Fitting an antibody Fv to a bacterial DUF4258 domain

The most distinctive residue of this site is the methionine that begins the target chain, a flexible, nonpolar side chain at the tip of a loop. The target is a bacterial DUF4258 domain-containing protein, possibly one domain of a longer chain, and the binder is an antibody Fv. All structures and binding effects described here were computed, and none was observed experimentally.

Target sequence: MARYKFTEYFEKEVLRKRPYIKKEWCIRVLDNPLRSEPQEGNRYRFWGQIEELEGRILRVVTLEDKVTIHNAFPDRGFKP

Starting Fv: VH: QVQLQQPGTDLVKPGASVKLSCKASGYTLNNKRIHWVKQRPGQGLEWIGNIINPNFPPNQNEKFKNKATLTVDKSSSTAYMHLSSLTSEDSAVYYCAIVYFNDEYWGQGTTLTVSS VL: DIVMTQSQKFMSTSVGDRVSVTCKASQNVDTNSAWYQQKPGQSPKALIYSASKRTSGVPDRFTGSGSGTDFTLTISDVQSEDLTEYFCEQNKNGTHTFGGGTKLEIK

Computed backbone of the complex, before any changes:
Amino acid sequence: MARYKFTEYFEKEVLRKRPYIKKEWCIRVLDNPLRSEPQEGNRYRFWGQIEELEGRILRVVTLEDKVTIHNAFPDRGFKP
Amino acid sequence: QVQLQQPGTDLVKPGASVKLSCKASGYTLNNKRIHWVKQRPGQGLEWIGNIINPNFPPNQNEKFKNKATLTVDKSSSTAYMHLSSLTSEDSAVYYCAIVYFNDEYWGQGTTLTVSS
Amino acid sequence: DIVMTQSQKFMSTSVGDRVSVTCKASQNVDTNSAWYQQKPGQSPKALIYSASKRTSGVPDRFTGSGSGTDFTLTISDVQSEDLTEYFCEQNKNGTHTFGGGTKLEIK
């Protein structure tokens, strides 16, 4: 079965801007999200709590295939 | 321990429809990617598609677009695959599977027989 | 669709040997490939993902290699329980295609 992948943008820009983010956190969010929904541009977004970030919520965005991770950032506005 | 429970066999007539089930125990299917795979006797594996939740369009193999409909019931932790207009070509073992981190969990499969 | 071809349906080997099962993709799939083992009467078991990474609990004697179009599952020090069927898979762009399978038999 498919495993998660990361876009070149994620590797070169997202991790550069937010070097504290770990790829494994993004995978954990996709494997067991608190919430998930479609978004603009044929993208999909997933939310999960990251204990290593003091319990903060990480938003993870995938491409249309829902397995290629494009973006990730803490989401202070998340409502369950 | 994650387990995916599928009925062992199902016997149906040509032209009918069937709804195959895949029930998780020890694990909640809510927002999990559930895959369906077909295996005809003596042949290889065919990926049918996957579904994450009822609000997402399923990802499906184009070959099965008009044959299989994938759904999930969050309250019962059960995934379903509806197969329509059955023919002998649909006689196969059907597996459900999930991926969780580095592991894959597979049901034991349902043997579907389409026969008069 | 991307076709995965396992050109050998049967391969003969002996316990203790080293054997390699090959798979060719019809298009470049980068490292988006996996290997599965299936014993008679059982569901498939994932051995290798991302071309070369072992799933949990898979013995070190199983090694995946390759990228692009050519993929290999190598089993070193073959055990009697390894004499079963192996399938490759591609999973580029969220679609999946399996090879036709290769059965390892005792020589």

Residues are numbered sequentially along each chain, without an antibody numbering scheme. Each mutant was made from the baseline, the best design up to that point, and compared with it. The first baseline was the starting Fv, which the model could not place on the target with confidence.

1. Heavy-chain E104→D, in CDR-H3, weakened predicted binding. The mutation kept the negative charge and shortened its reach by one methylene. Neither version of the Fv had a reliable pose, so no particular contact could be blamed. The starting design remained the baseline.

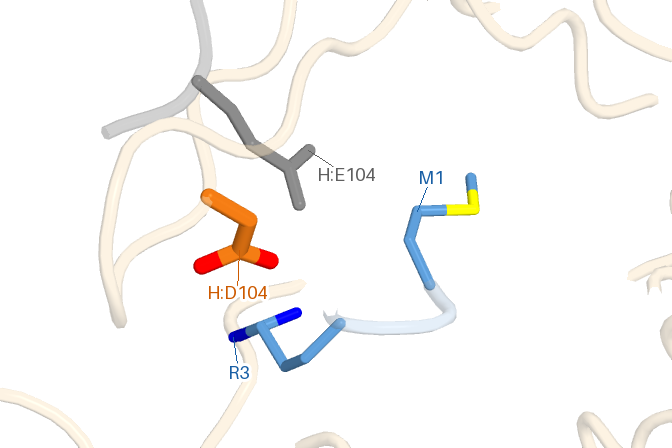
Heavy-chain E104→D near target M1 and R3, with the old side chain in gray, the new one in orange and target residues in blue. Here and below, any dashes link polar atoms that lie close in one sampled model; the text counts only contacts that most of the models share.

2. With heavy-chain F56→S in CDR-H2 and Y100→N in CDR-H3, the mutant was less likely to bind, by the model. Two aromatic rings gave way to small polar groups, reducing the surface available for burial. The Fv still had no settled position, however, and there were no contacts against which to test that explanation. Both mutations were dropped.

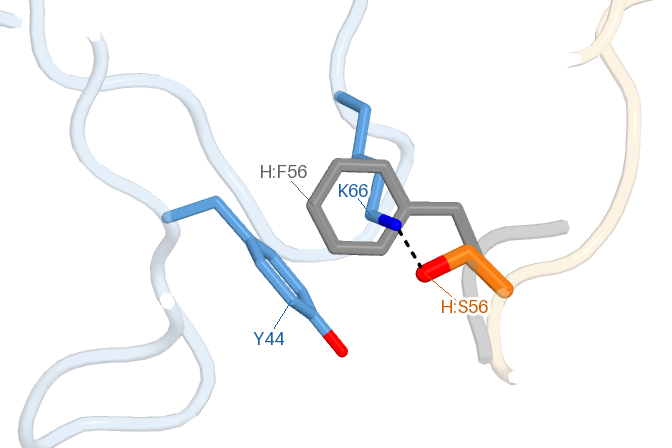
Heavy-chain F56→S with target Y44 and K66, the old binder superposed on the new pose.

3. Heavy-chain V99→L in CDR-H3, paired with light-chain E89→V in CDR-L3, was inferior by the score. The first enlarged a nonpolar side chain and the second replaced an acid with a nonpolar one. Docking remained uncertain, leaving the decline without a structural explanation, and the baseline stood.

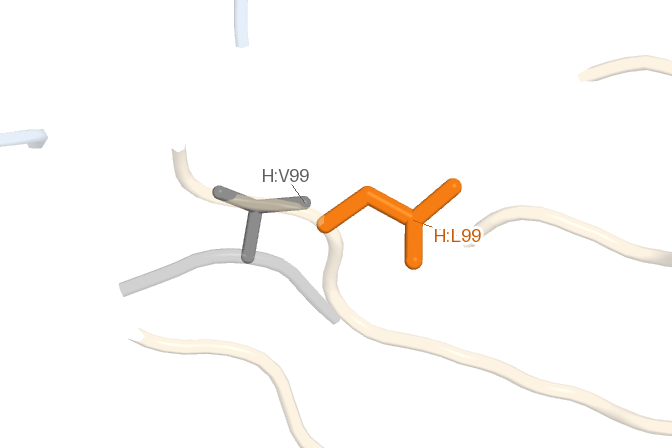
Heavy-chain V99→L, the old binder superposed on the new pose, with no target residue near enough to draw.

4. Heavy-chain F101→P, in CDR-H3, made predicted binding far stronger. The Fv now had a confident pose, in which the backbone of the new proline hydrogen-bonded to target R3. Proline has no amide hydrogen to donate, so its carbonyl would be the accepting group. Its ring also restricts the backbone, and I infer that it either held the loop in a shape suited to R3 or removed bulk that had been in the way. This mutant became the baseline.

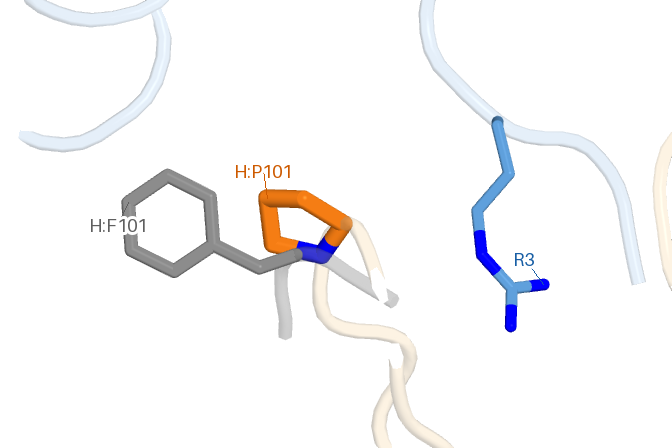
Heavy-chain F101→P beside target R3, the old binder superposed on the new pose.

5. Heavy-chain I52→T and F56→L, together with light-chain A34→I and N93→L, left the Fv far less likely to bind, by the model. The confident pose vanished. In the baseline, heavy-chain I52 had rested against target K66, and heavy-chain F56 had covered a broad patch of target S36, E37, P38, Y44, F46 and K66. Light-chain A34 and N93 had only grazed target M1 and D65, respectively. A polar threonine in CDR-H2 or a crowded isoleucine near M1 might have done the damage, but the four mutations could not be separated. None was kept.

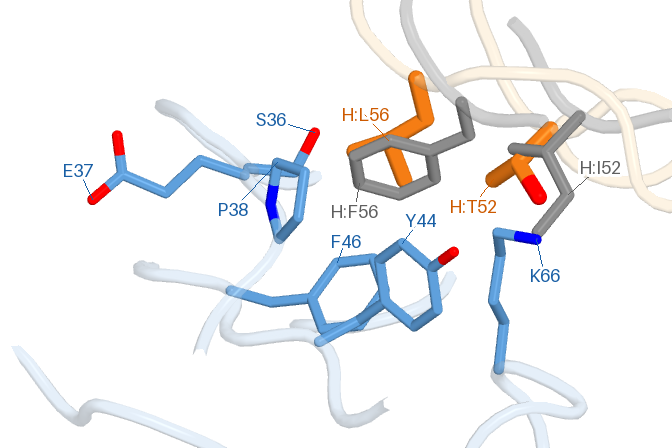
Heavy-chain F56→L and I52→T with target S36, E37, P38, Y44, F46 and K66.

6. Predicted binding was far weaker after heavy-chain P101→I. The backbone hydrogen bond to target R3 disappeared along with any dependable pose. Isoleucine has a carbonyl too, so the difference presumably lay in how that group was presented. Neither phenylalanine nor isoleucine had supported docking here, which suggested a need for proline's compact, constrained shape. The proline stayed.

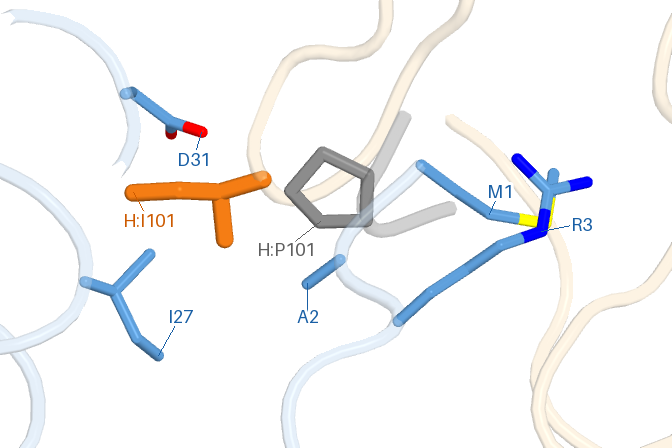
Heavy-chain P101→I among target M1, A2, R3, I27 and D31.

7. Heavy-chain F56→L with Y100→R was superior by the score. Leucine covered the same target patch as phenylalanine, so an aromatic ring was evidently unnecessary, and this mutation alone was unlikely to explain mutant 5. Arginine kept the backbone hydrogen bond that tyrosine had made to target R3.

The contacts shifted elsewhere. Heavy-chain K32 gained a hydrogen bond to the backbone of target D31, and heavy-chain R33 gave up the backbone of target A2 to pack against and hydrogen-bond with target Y4. Heavy-chain N31 lost its bond to the target L30 backbone, and heavy-chain D103 its bond to target R3. The gain may have reflected this reseating, though neither mutation could be credited alone. Both entered the baseline.

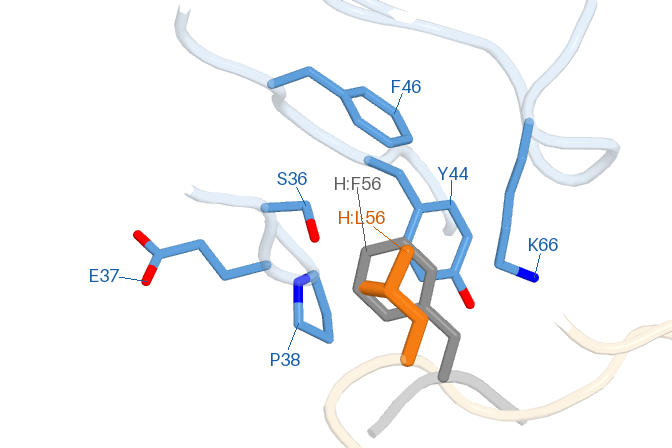
Heavy-chain F56→L against target S36, E37, P38, Y44, F46 and K66.

8. The CDR-H2 pair heavy-chain I52→V and N53→D was far inferior by the score. Locally little changed: valine still touched target K66, and aspartate kept asparagine's hydrogen bond to target S36. Heavy-chain N59 moved its hydrogen bond from the backbone of target E64 to that of D65, heavy-chain R33 lost its bond to the target L30 backbone, and heavy-chain E104 came away from target M1. These shifts hardly explained so large a drop. One possibility was that the new negative charge was unwelcome on a face bearing target D31 and E37. The pair was discarded.

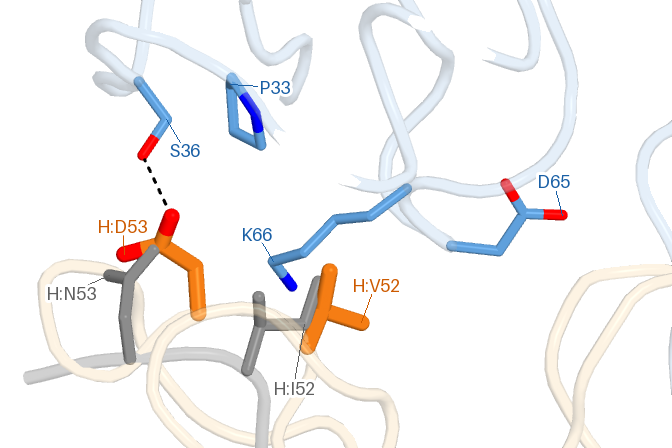
Heavy-chain I52→V and N53→D with target P33, S36, D65 and K66.

9. Combining heavy-chain H35→Y and P57→N with light-chain N32→Y and Y49→R greatly weakened predicted binding. Heavy-chain Y35, in CDR-H1, reached target A2 as well as M1. Heavy-chain N57 kept the backbone bond to target K66 but lost proline's packing on target Y44. Light-chain Y32 still lay against target K5, without the hydrogen bond asparagine had made. Light-chain R49, in the framework, put a positive charge close to target R3, where tyrosine had offered neutral packing.

R3 also lost its contacts with heavy-chain P101 and E104. Charge repulsion was a plausible contributor, although it was not tested alone, and new contacts at the target's N-terminus and target N32 did not compensate. The baseline was unchanged.

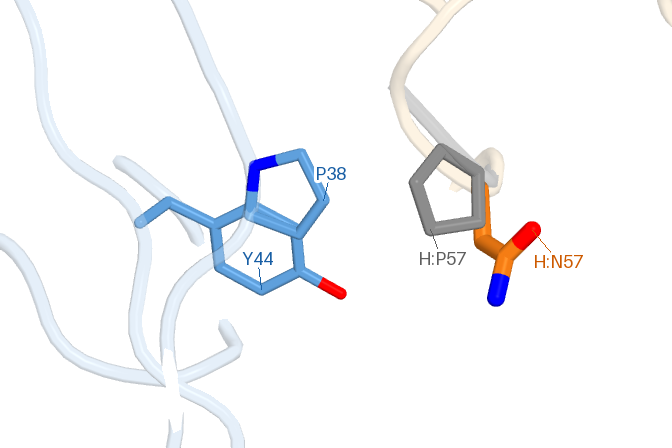
Heavy-chain P57→N beside target P38 and Y44.

10. The mutant carrying heavy-chain R33→H and L56→N and light-chain E89→M and N93→M was much less likely to bind, by the model. It could no longer be placed reliably. Heavy-chain R33 had engaged target Y4 and V67 and the backbones of L30 and K66, while heavy-chain L56 had filled the patch around target Y44 and F46. Light-chain E89 had packed on target M1 and hydrogen-bonded to its backbone, whereas light-chain N93 had scarcely reached target D65. With several parts of the interface disturbed at once, no single cause could be assigned, and all four mutations were rejected.

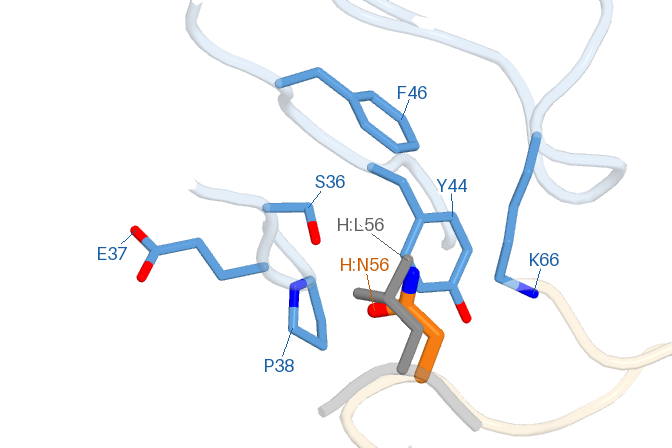
Heavy-chain L56→N with target S36, E37, P38, Y44, F46 and K66, the mutant superposed on the earlier design's pose.

11. Heavy-chain R33→N with I52→V left predicted binding about the same. Asparagine traded arginine's wide network for a hydrogen bond to the backbone of target A2, and valine touched target V67 as well as K66. Heavy-chain D103 regained its backbone bond to target R3, while heavy-chain K32 and N53 lost their bonds to target D31 and S36. The gains and losses apparently balanced, and the baseline was retained. Since valine was tolerated here, suspicion for mutant 8 fell more heavily on the aspartate.

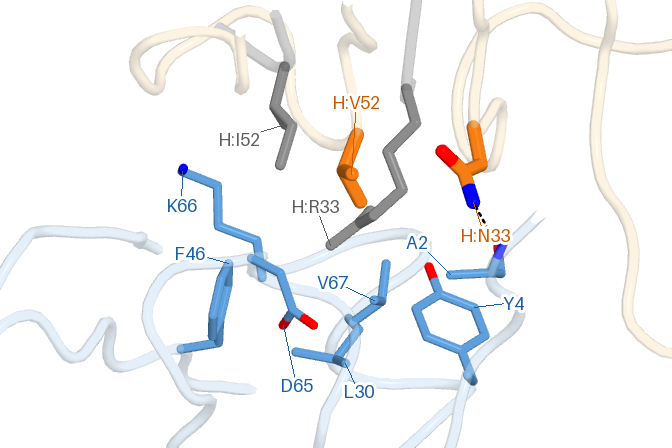
Heavy-chain R33→N and I52→V with target A2, Y4, L30, F46, D65, K66 and V67.

12. Heavy-chain N31→I and I52→V, joined by light-chain G94→I and H96→Q, gave stronger predicted binding. In CDR-L3, glycine had barely reached target D65, whereas isoleucine packed against both E64 and D65; even acidic residues have aliphatic stems that a nonpolar group can cover. Light-chain Q96 kept histidine's contact with target M1 and exchanged packing on A2 for a hydrogen bond to its backbone. Heavy-chain V52 again touched target K66 and V67, while heavy-chain I31 gave up asparagine's contact with target P33 and found no steady partner.

Heavy-chain R33 now formed a salt bridge with target D31 in place of its bonds to the L30 and K66 backbones. Heavy-chain N59 and D103 gained bonds to target D65 and R3, respectively, and heavy-chain N53 lost its bond to target S36. The closer CDR-L3 fit was an attractive explanation, but the improvement belonged to the set, and all four were carried into the baseline.

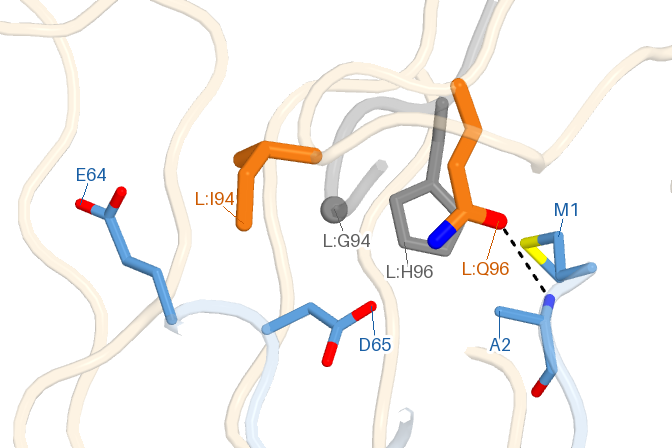
Light-chain H96→Q and G94→I with target M1, A2, E64 and D65.

13. The score barely distinguished heavy-chain R33→K plus light-chain N32→A from the baseline. Lysine preserved both the packing on target Y4 and the salt bridge to D31, as suits another long, basic side chain. Alanine lost the hydrogen bond to target K5 and only brushed it, and heavy-chain P101 lost its bond to target R3. Neither bond seemed indispensable, which hinted that the proline mattered more for its shape than for that contact. The mutations were not adopted.

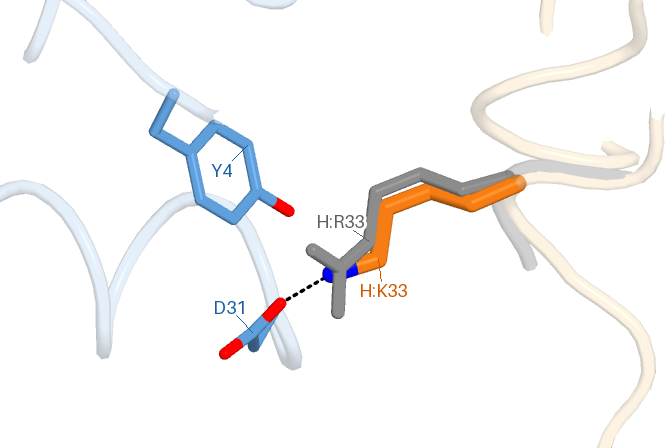
Heavy-chain R33→K with target Y4 and D31.

14. Heavy-chain H35→W, V99→L and E104→L with light-chain Y49→E produced a mutant less likely to bind, by the model. Heavy-chain W35 still packed on target M1, and L99 on M1 and R3, so their extra bulk reached no new partners. Heavy-chain L104 touched M1 but lacked glutamate's hydrogen bond to the M1 backbone and its salt bridge to R3. Light-chain E49 supplied an alternative salt bridge to R3.

Light-chain E89 and N91 picked up bonds to the M1 backbone, but light-chain Q96 lost its hold on M1 and A2, and heavy-chain D103 its bond to R3. I would infer that a substitute salt bridge could not make up for a rearranged N-terminal pocket, though the individual effects were unresolved. The baseline held.

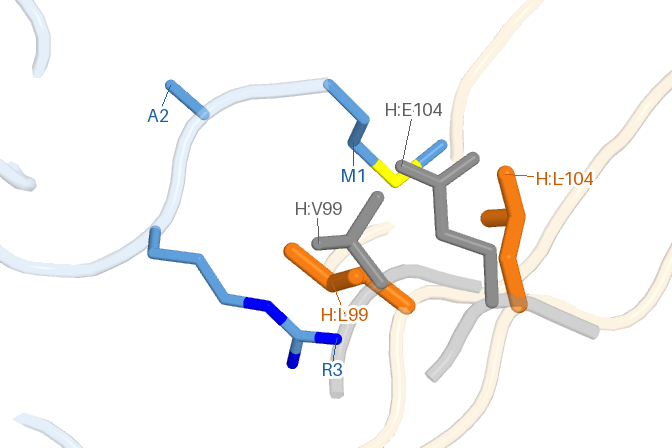
Heavy-chain V99→L and E104→L around target M1, A2 and R3.

15. Predicted binding fell steeply with heavy-chain K32→A, L56→K and P57→A and light-chain E89→Y. No trustworthy pose remained. In the baseline, heavy-chain K32 had bonded to the target D31 backbone, heavy-chain L56 and P57 had shared target Y44 and K66, and light-chain E89 had lain against target M1. A lysine beside target K66, a looser CDR-H2 or a bulky tyrosine by M1 could each have hurt. None of the four was retained.

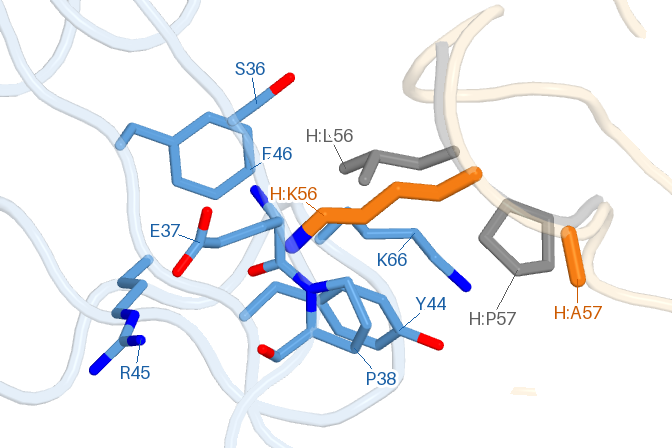
Heavy-chain L56→K and P57→A with target S36, E37, P38, Y44, R45, F46 and K66, the mutant superposed on the earlier design's pose.

16. Heavy-chain R33→K with light-chain Q96→L was about as likely to bind as the baseline, by the model. This time lysine packed on target Y4 without the salt bridge to D31. Leucine kept the contact with target M1 but, having no polar side-chain group, lost the bond to the A2 backbone. Heavy-chain A97 and E104 gained packing on M1, and light-chain E89 bonded to its backbone, perhaps offsetting the losses. The baseline stayed as it was.

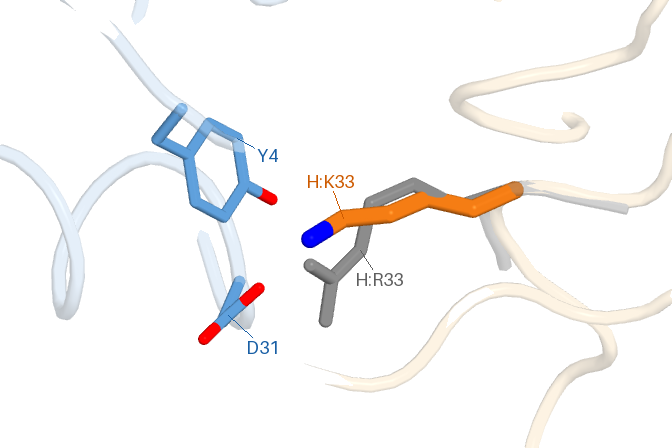
Heavy-chain R33→K near target Y4 and D31.

17. On its own, heavy-chain R33→N made no appreciable difference to predicted binding. Asparagine abandoned target Y4 and the salt bridge to D31 and, as in mutant 11, bonded to the backbone of target A2. Heavy-chain H35 bonded to that backbone too, and heavy-chain V37 and W47 closed against target M1. Meanwhile heavy-chain L56 lost touch with target E37, and heavy-chain D103 lost its bond to target R3. The salt bridge was therefore replaceable, apparently by a closer grip on the N-terminus. Arginine remained in the baseline.

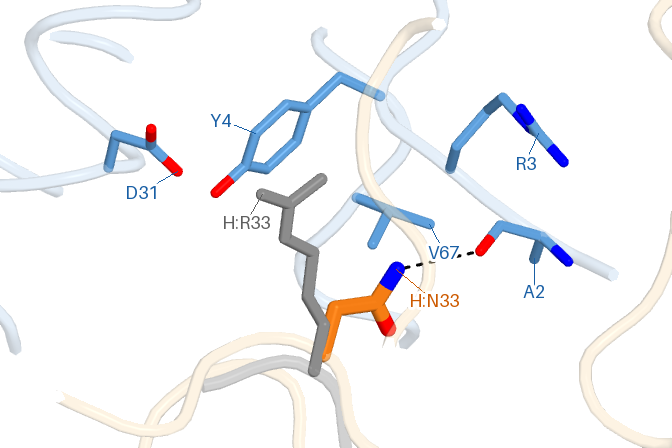
Heavy-chain R33→N among target A2, R3, Y4, D31 and V67.

18. Heavy-chain L56→S was inferior by the score. Serine hydrogen-bonded to target S36 and still touched K66, but lost leucine's packing on S36, E37, Y44 and F46. Heavy-chain P57 also lost its backbone bond to target K66. Heavy-chain N53 gained contacts with target L30 and P33, and heavy-chain N55 a bond to target S36, yet these did not make good the loss. This single mutation suggested that covering the aromatic patch was worth more than added polar contacts, consistent with the decline whenever serine, asparagine or lysine had occupied this position. Leucine was kept.

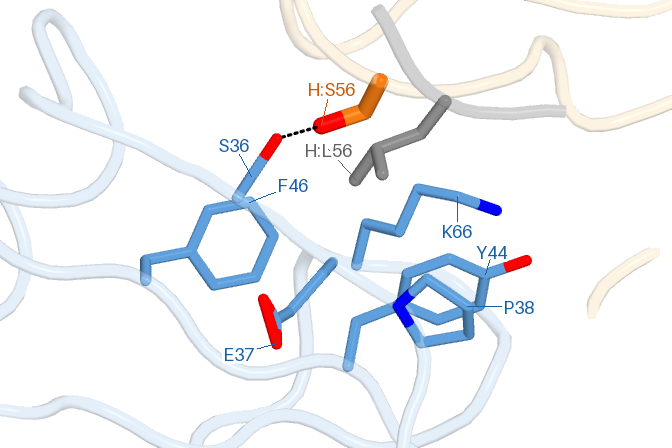
Heavy-chain L56→S against target S36, E37, P38, Y44, F46 and K66.

The best design overall was mutant 12, with a confident modelled interface and far stronger predicted binding than the starting Fv. It carried heavy-chain N31→I, I52→V, F56→L, Y100→R and F101→P, and light-chain G94→I and H96→Q.

Final Fv: VH: QVQLQQPGTDLVKPGASVKLSCKASGYTLNIKRIHWVKQRPGQGLEWIGNIVNPNLPPNQNEKFKNKATLTVDKSSSTAYMHLSSLTSEDSAVYYCAIVRPNDEYWGQGTTLTVSS VL: DIVMTQSQKFMSTSVGDRVSVTCKASQNVDTNSAWYQQKPGQSPKALIYSASKRTSGVPDRFTGSGSGTDFTLTISDVQSEDLTEYFCEQNKNITQTFGGGTKLEIK

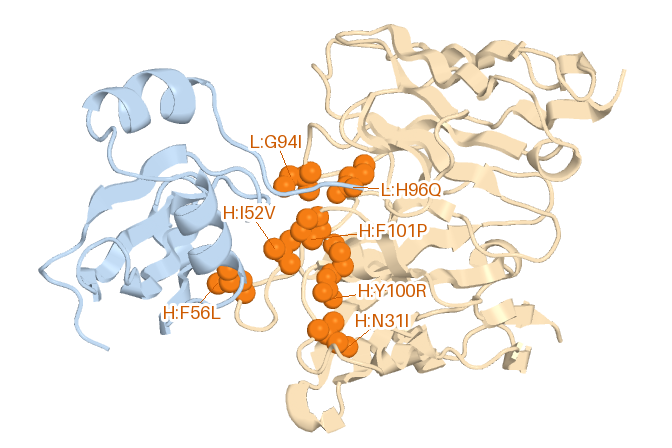
The whole final complex, with the target in pale blue, the binder in pale orange and side chains that differ from the start as orange spheres.

For this target, the predictions favored holding the N-terminal segment between the two variable domains. Target M1 was enclosed by heavy-chain H35, V99 and W106 and light-chain E89, N91 and Q96, with heavy-chain E104 and light-chain Y36 bonding to its backbone. Target R3 met the CDR-H3 backbone, the acid of heavy-chain E104 and the ring of light-chain Y49. The clearest requirement was proline at heavy-chain 101, where both larger hydrophobic residues tried left no confident pose.

The predictions also favored a sizeable nonpolar side chain, leucine or phenylalanine, at heavy-chain 56, covering target Y44 and F46 alongside heavy-chain P57. Heavy-chain V52 and light-chain I94 extended the packing onto the target loop from E64 to V67, though their benefit was seen only in combination. Heavy-chain 33 was permissive, accepting arginine, lysine or asparagine.

Small or polar residues at heavy-chain 56 and loss of the proline at heavy-chain 101 were the best-supported things to avoid. More tentatively, since the evidence came from combined mutations, the predictions disfavored a positive charge beside target R3, an acid at heavy-chain 53, loss of the glutamates at heavy-chain 104 and light-chain 89, and larger rings around target M1.